The target is a thioesterase domain-containing protein from Betaproteobacteria.

Target sequence: MKHLQAELAQPKQDFFGTHIPLMQHLGLQTVSSTEQEVITFLPWQACNANSRADVHGGTLMAILDFTLSAAARAQRPGSGMATIDMNSQFLLPARGDVWFKAQCLYLEGDTAYCEGGGYDEKERLLVKAAATFRVVRGS

Starting antibody Fv, with heavy (HC) and light (LC) chains each numbered sequentially: VH: QVQLVQSGAEVKKPGASVKVSCKAFGYNFTIFAIHWVRQAPGQGLEWVGWISSNGRDTNYAQKFQGRVTMTRDTSISTAYMELSRLRSDDTAVYYCARSMPHDGRLDIWGQGTMVTVSS VL: DIQMTQSPSSVSASVGDRVTIACRASESIDNKLNWYQQRPGKAPQLLIYAASRLQSGVPSRFSGSGSGTDFTLTINSLQPEDFATYYCQQSYGLPYTFGGGTKLEIK

In silico complex, binder last:
């Protein structure tokens, strides 16, 4: 009972102005957000790993979806983003902490196109993604 | 406020060692690498070395190889540079600076630590 | 090691002038070039990263350009606080290396 109360009392974490329970659950940390780039950081955690102790591809995709959408949101502050599509390519195993970087390359009307990737501490590209978002009303 | 705060000035004799500390405030120390850069009086900036964000990797400029050790202690958000077998031409201000691993920009610098080596 | 050459070593200019400082790398460093300002007795401060991207909080009168081996820092409409020493630095490969500096002085 005591452990459950401590877990339930964890403070809400802000992700560039928004509370995102999945990103908090995964242990994501925000680093910076500008119109030119968004940077996030995922410390390695066993709960996010696959059977070989690499960061799970699904975890990397979830972080990229958020990080790319944050790049679009940096162009339209106050708006939300709904993912239309996302494509990912996994290039190297993510065996440790991962830094993510994204840019919004196109925003016209209510459609944004973003690209980004995840890098290890030696700056090797581990995973890359491209995504299209619909600009929606902020909640 | 984001800042790096370094230990105070040191006066050493040739052959001694010095250990400079660099304490981080206002940000998550564990996600940024720490670089050390020195500047001799009236001279330009010279890169000494680097320690990775997780502390597992280091790289030192060739002229310091074998004389410098860089460490970090995540529990107190502090990085260290130890330079041994000091010579008079090691007299300089030593700066720590943080960078993200993937682009090498040194966006926050410590105030510097003067190390004077004289006989 | 990648050698960085700055020119000129010093510049005299007046408030309101446009100043250009050059930096050349001994081999291609793509856009991995950063610029720093250092006022007397102070630590360097980042101005420009990735050759042309302005660091947060840096006035828009500062700009950077170039890629490969040739890079330029430009200061438009010089202000009194801009009189300092400027350094370029490559972050393409370890060891990181700095240019020799350019001292900007009041004419």
């Amino acid at each position: 009972m005591k452990h459950l109360q401590a877990e339930l009392a964890q403070p809400k974490q802000d992700f560039f102005g928004t509370h995102i329970p999945l990103m908090q659950h995964l242990g994501l940390q925000t680093v910076s957000s500008t119109e030119q780039e968004v940077i996030t950081f995922l410390p390695w955690q066993a709960c996010n790993a696959n059977s070989r102790a690499d960061v799970h591809g699904g975890t990397l995709m979830a972080i990229l979806d958020f990080t790319l959408s944050a790049a679009a949101r940096a162009q339209r502050p106050g708006s939300g983003m709904a993912t239309i599509d996302m494509n990912s390519q996994f290039l190297l195993p993510a065996r440790g902490d991962v830094w993510f970087k994204a840019q919004c390359l196109y925003l016209e009307g209510d459609t944004a196109y973003c690209e980004g990737g995840g890098y290890d501490e030696k700056e090797r590209l581990l995973v890359k993604a491209a995504a299209t978002f619909r600009v929606v009303r902020g909640s | 406020q984001v800042q790096l705060v370094q230990s105070g000035a040191e006066v050493k004799k040739p052959g001694a060692s010095v250990k400079v500390s660099c304490k981080a405030f206002g940000y998550n120390f564990t996600i940024f690498a720490i670089h050390w850069v020195r500047q001799a009086p009236g001279q330009g900036l010279e890169w000494v070395g680097w320690i990775s964000s997780n502390g597992r990797d280091t790289n030192y400029a060739q002229k310091f190889q074998g004389r410098v050790t860089m460490t970090r202690d995540t529990s107190i958000s502090t990085a260290y540079m130890e330079l041994s077998r000091l010579r008079s031409d090691d007299t300089a201000v030593y700066y720590c600076a943080r960078s993200m691993p993937h682009d090498g920009r040194l966006d926050i610098w410590g105030q510097g630590t003067m190390v004077t080596v004289s006989s | 090691d990648i050698q960085m050459t700055q020119s000129p070593s010093s510049v005299s200019a007046s408030v309101g002038d446009r100043v250009t400082i050059a930096c050349r790398a001994s081999e291609s460093i793509d856009n991995k070039l950063n610029w720093y300002q250092q006022r007397p007795g102070k630590a360097p401060q980042l101005l420009i990263y990735a050759a042309s991207r302005l660091q947060s909080g840096v006035p828009s009168r500062f700009s950077g350009s170039g890629s490969g081996t040739d890079f330029t820092l430009t200061i438009n409409s010089l202000q009194p606080e801009d009189f300092a020493t400027y350094y370029c630095q490559q972050s393409y490969g370890l060891p990181y290396t700095f240019g020799g500096g350019t001292k900007l002085e009041i004419k």

All structures and binding changes here are computed predictions, unconfirmed by measurement.

Q: Rate HC D103K, in CDR-H3: helps, hurts, or neutral?

A: It is predicted to hurt badly. The aspartate sits near the like charge of target E37, so lysine might seem a better match. The mutant cannot be placed reliably on the target, however, leaving no contacts to explain the loss.

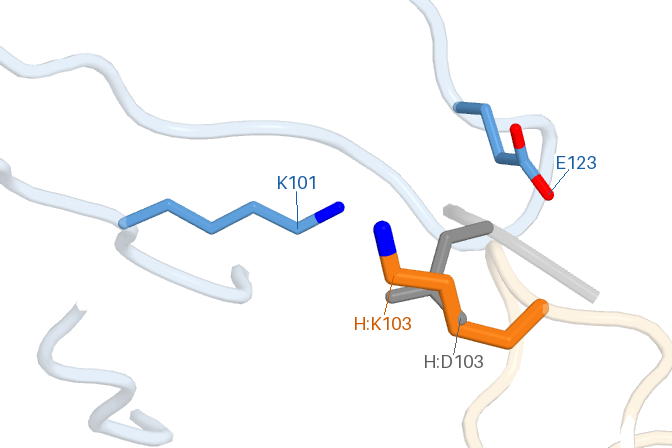
HC D103K, with the old side chain in gray, the new one in orange, and target K101 and E123 in blue. Each close-up shows one of several predicted models, with close polar atoms joined by dashes; the text counts only contacts that most of the models share.

Q: Would HC D103A be a gain or a loss for binding?

A: A large predicted loss, again with an uncertain pose. Removing the charge and reversing it both fare poorly, suggesting that aspartate offers something that outweighs its proximity to target E37.

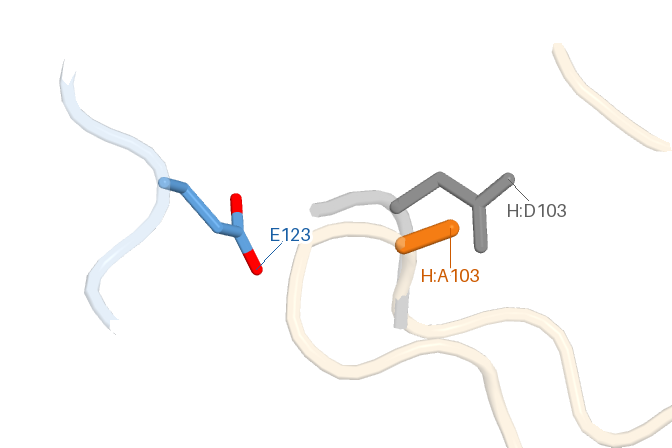
HC D103A, shown with target E123.

Q: Does the framework swap LC Y49H do anything to binding at all?

A: Yes, it weakens predicted binding. The tyrosine only grazes target Q36 and E37, and the mutant has no dependable pose, so the cause is unclear. The starting design remains the running best.

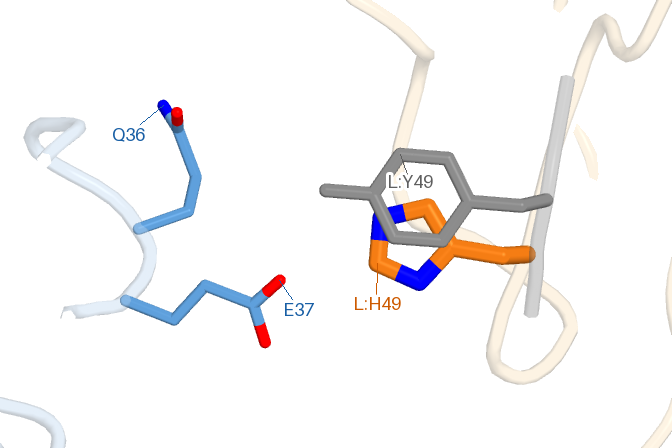
LC Y49H, shown with target Q36 and E37.

Q: Is HC S53H, in CDR-H2, likely to make the binder stickier?

A: Yes, it is predicted to be stickier. Serine rests against target W99 alone, whereas histidine lies against target F41, W99 and E121 and hydrogen-bonds to D97. The larger, polar ring probably suits this mix of aromatic and acidic neighbors. Although HC H102 loses a backbone hydrogen bond to target E123, this mutant becomes the running best.

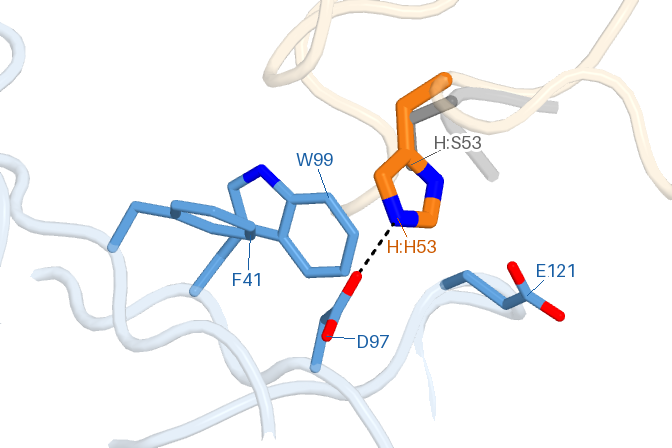
HC S53H, shown with target F41, D97, W99 and E121.

Q: Would you expect HC S99R, in CDR-H3, to help this binder engage the target?

A: Yes, it is expected to help. Serine has no lasting contact, while arginine hydrogen-bonds to the backbone of target E121 and forms a salt bridge with E123. Its length and positive charge plausibly suit this acidic loop. Elsewhere, HC H102 gains packing against target W99, HC M100 loses contact with target I39, and HC R105 no longer sits near the like charge of target K101. The swap is carried forward.

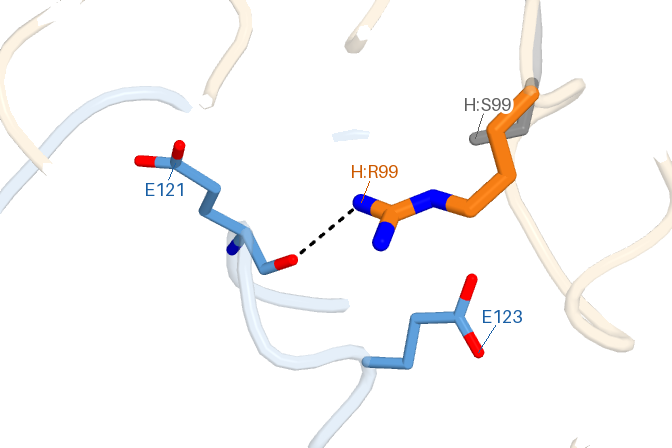
HC S99R, shown with target E121 and E123.

Q: Rate HC D103R on this background: helps, hurts, or neutral?

A: It hurts predicted binding. In the running best, the aspartate forms a salt bridge with target K101, and arginine instead puts a positive charge beside that lysine. New hydrogen bonds, a backbone one to target E123 and one from LC Y49 to target Q36, apparently do not compensate, and HC H102 slips off target W99. A preference for negative charge here would fit all three replacements.

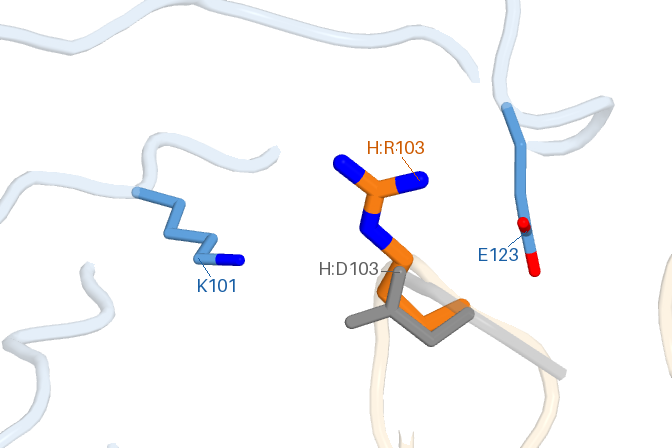
HC D103R, shown with target K101 and E123.

Q: Would HC N28D together with HC I31A, both in CDR-H1, be a gain or a loss?

A: A large computed loss. HC position 28 gives up its hydrogen bond to target Q29. Alanine keeps the contact with target F41 and the backbone hydrogen bond to W99, but lacks isoleucine's packing against V31 and W99. HC H102 also leaves target W99. Either swap could be responsible, since they are made together.

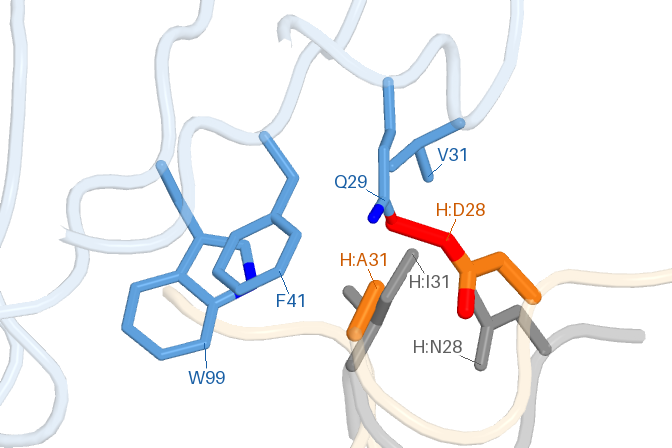
HC N28D and HC I31A, shown with target Q29, V31, F41 and W99.

Q: Does LC R53Q, in CDR-L2, do anything to binding at all?

A: Not really, the prediction is about neutral. Glutamine drops arginine's salt bridge with target E37 and finds no stable partner, so that bridge appears dispensable. The swap is not kept.

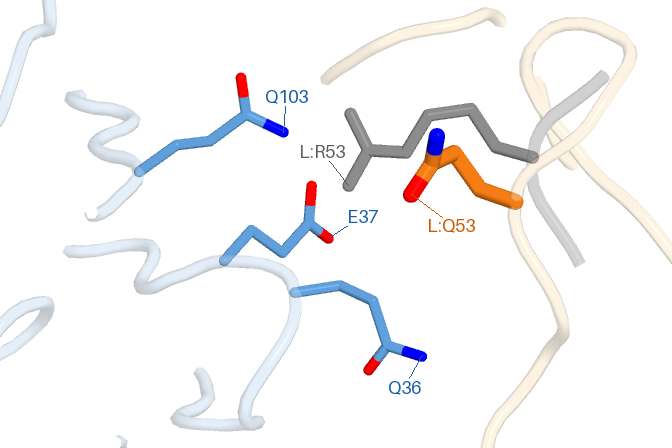
LC R53Q, shown with target Q36, E37 and Q103.

Q: Is HC I31T likely to make the binder stickier?

A: No, it is predicted to be far less sticky. Threonine retains the contact with target F41 and the backbone hydrogen bond to W99, and even adds a hydrogen bond to Q29. Like alanine, though, it loses the packing against target V31 and W99. This patch seems to need a larger hydrophobic side chain.

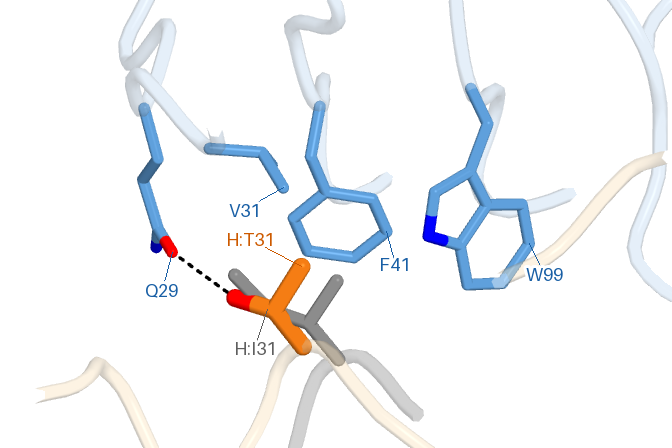
HC I31T, shown with target Q29, V31, F41 and W99.

Q: Would you expect HC N54K, in CDR-H2, to help engagement?

A: No, modelled engagement seems unaffected. Asparagine only brushes target E121, while lysine forms a salt bridge with target D97. The cost of taking those charges out of water may cancel the benefit. The running best is unchanged.

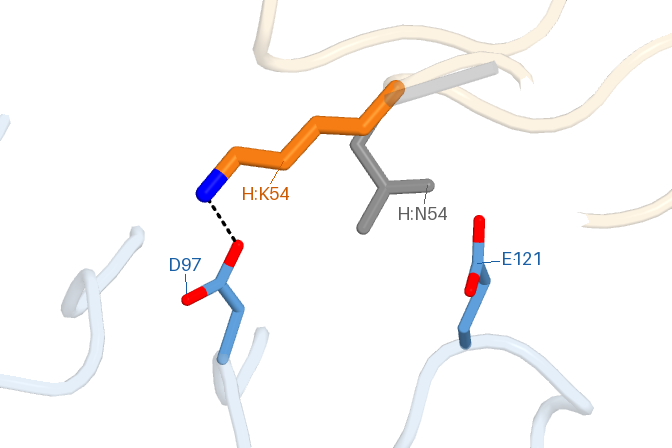
HC N54K, shown with target D97 and E121.

Q: Rate HC G104N, in CDR-H3: helps, hurts, or neutral?

A: It is predicted to hurt greatly. Glycine hardly reaches target E123, whereas asparagine presses against it and adds a hydrogen bond, but HC H102 loses its packing against target W99. The loop may need glycine's small size or backbone freedom to position its neighbors.

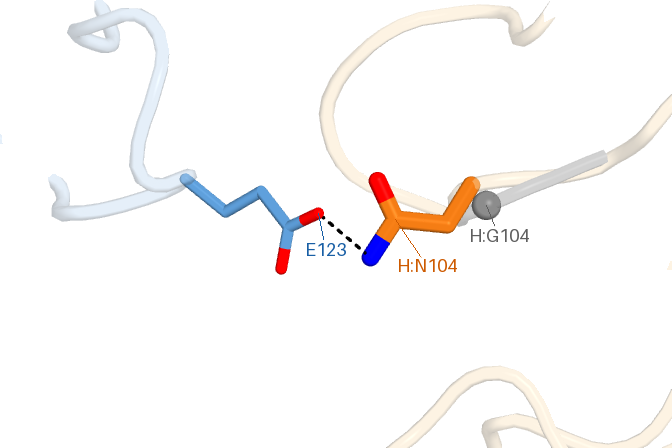
HC G104N, shown with target E123.

Q: Would HC S52N, in CDR-H2, be a gain or a loss?

A: Neither one, as computed. Packing against target E121 gives way to a hydrogen bond with it, and LC Y49 gains a hydrogen bond to target Q36. The exchange appears roughly even, and the swap is left behind.

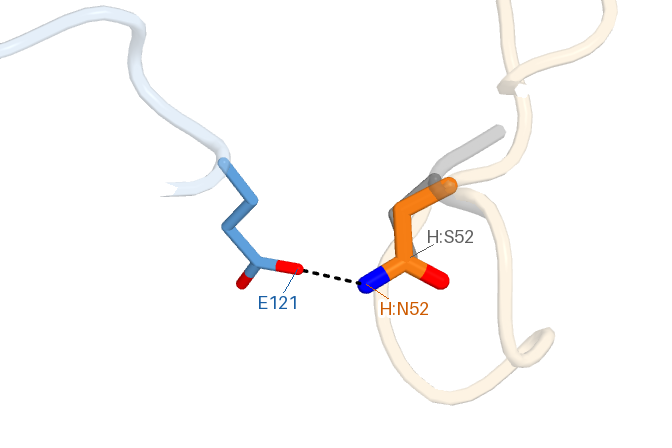
HC S52N, shown with target E121.

Q: Does pairing HC H102F, in CDR-H3, with LC R53T, in CDR-L2, do anything to binding?

A: Yes, it strengthens predicted binding. Phenylalanine keeps histidine's contacts with target W99, K101 and Y119 and extends to I39 and F100, though it lacks the backbone hydrogen bond to E123. Threonine trades the salt bridge with target E37 for a glancing contact with Q36. The salt bridges from HC R99 to target E123 and from HC D103 to target K101 also disappear.

Broader hydrophobic packing on the target's strands is a plausible cause, especially as LC R53Q is about neutral, but neither swap is tested alone. Both are carried forward.

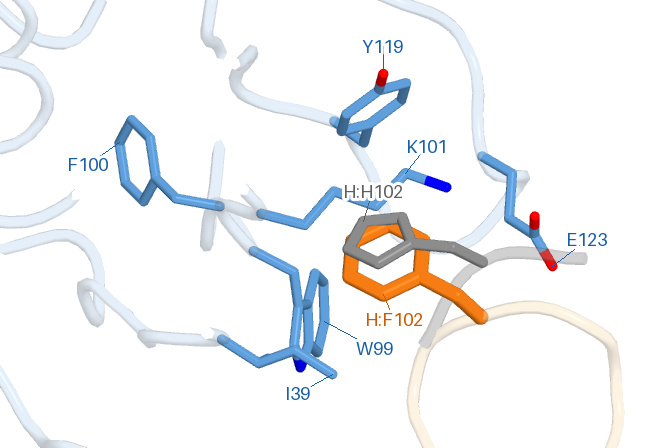
HC H102F, shown with target I39, W99, F100, K101, Y119 and E123.

Q: Is HC N28T likely to make the binder stickier?

A: No, predicted binding is about unchanged, and the swap is not kept. Threonine loses the hydrogen bond to target Q29 and merely skims it. That bond seems expendable, which points toward HC I31A in the earlier double mutant, although aspartate's charge at HC position 28 could also matter.

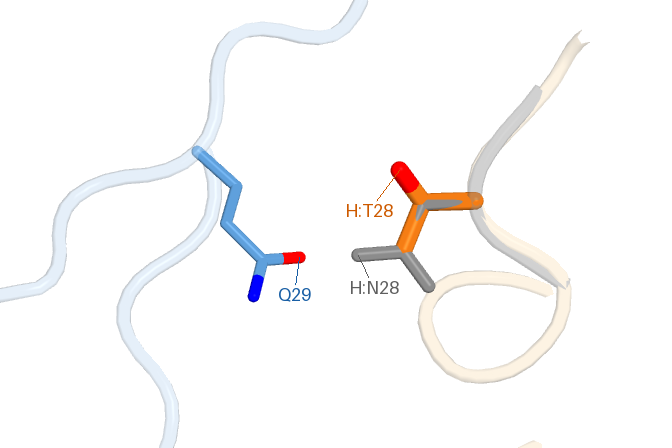
HC N28T, shown with target Q29.

The best design of the series carries HC S53H, HC S99R, HC H102F and LC R53T. It is predicted to bind far better than the start, with a confidently modelled interface.

Its sequence: VH: QVQLVQSGAEVKKPGASVKVSCKAFGYNFTIFAIHWVRQAPGQGLEWVGWISHNGRDTNYAQKFQGRVTMTRDTSISTAYMELSRLRSDDTAVYYCARRMPFDGRLDIWGQGTMVTVSS VL: DIQMTQSPSSVSASVGDRVTIACRASESIDNKLNWYQQRPGKAPQLLIYAASTLQSGVPSRFSGSGSGTDFTLTINSLQPEDFATYYCQQSYGLPYTFGGGTKLEIK

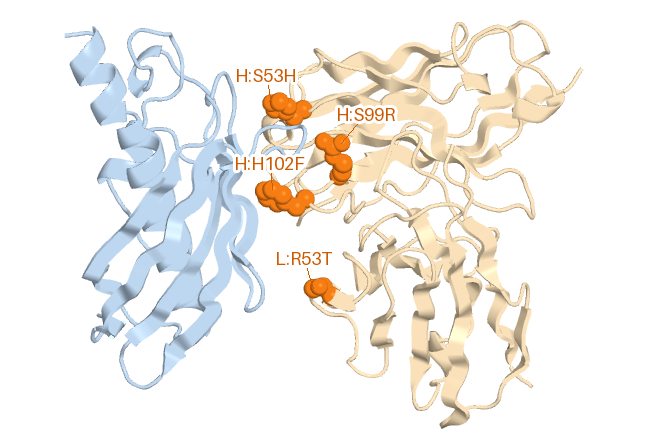
The whole final complex, with the target in pale blue, the binder in pale orange, and side chains that differ from the start as orange spheres.

The predictions favor a binder whose heavy chain covers the strands around target W99. That means hydrophobic isoleucine at HC 31 against target V31 and F41, a ring that can also hydrogen-bond at HC 53, and probably a nonpolar aromatic at HC 102, with HC F32 and HC P101 packing alongside. At the acidic loop holding target E121 and E123, they favor a long, positive side chain at HC 99, which pairs with target E121 in the final design.

They disfavor a small or polar residue at HC 31 and the tested replacements of HC G104, LC Y49 and HC D103, even though the final contacts do not explain that aspartate's value. Extra hydrogen bonds or salt bridges bring no clear predicted gain at HC 52 or HC 54, and are a poor trade where they cost packing on target W99.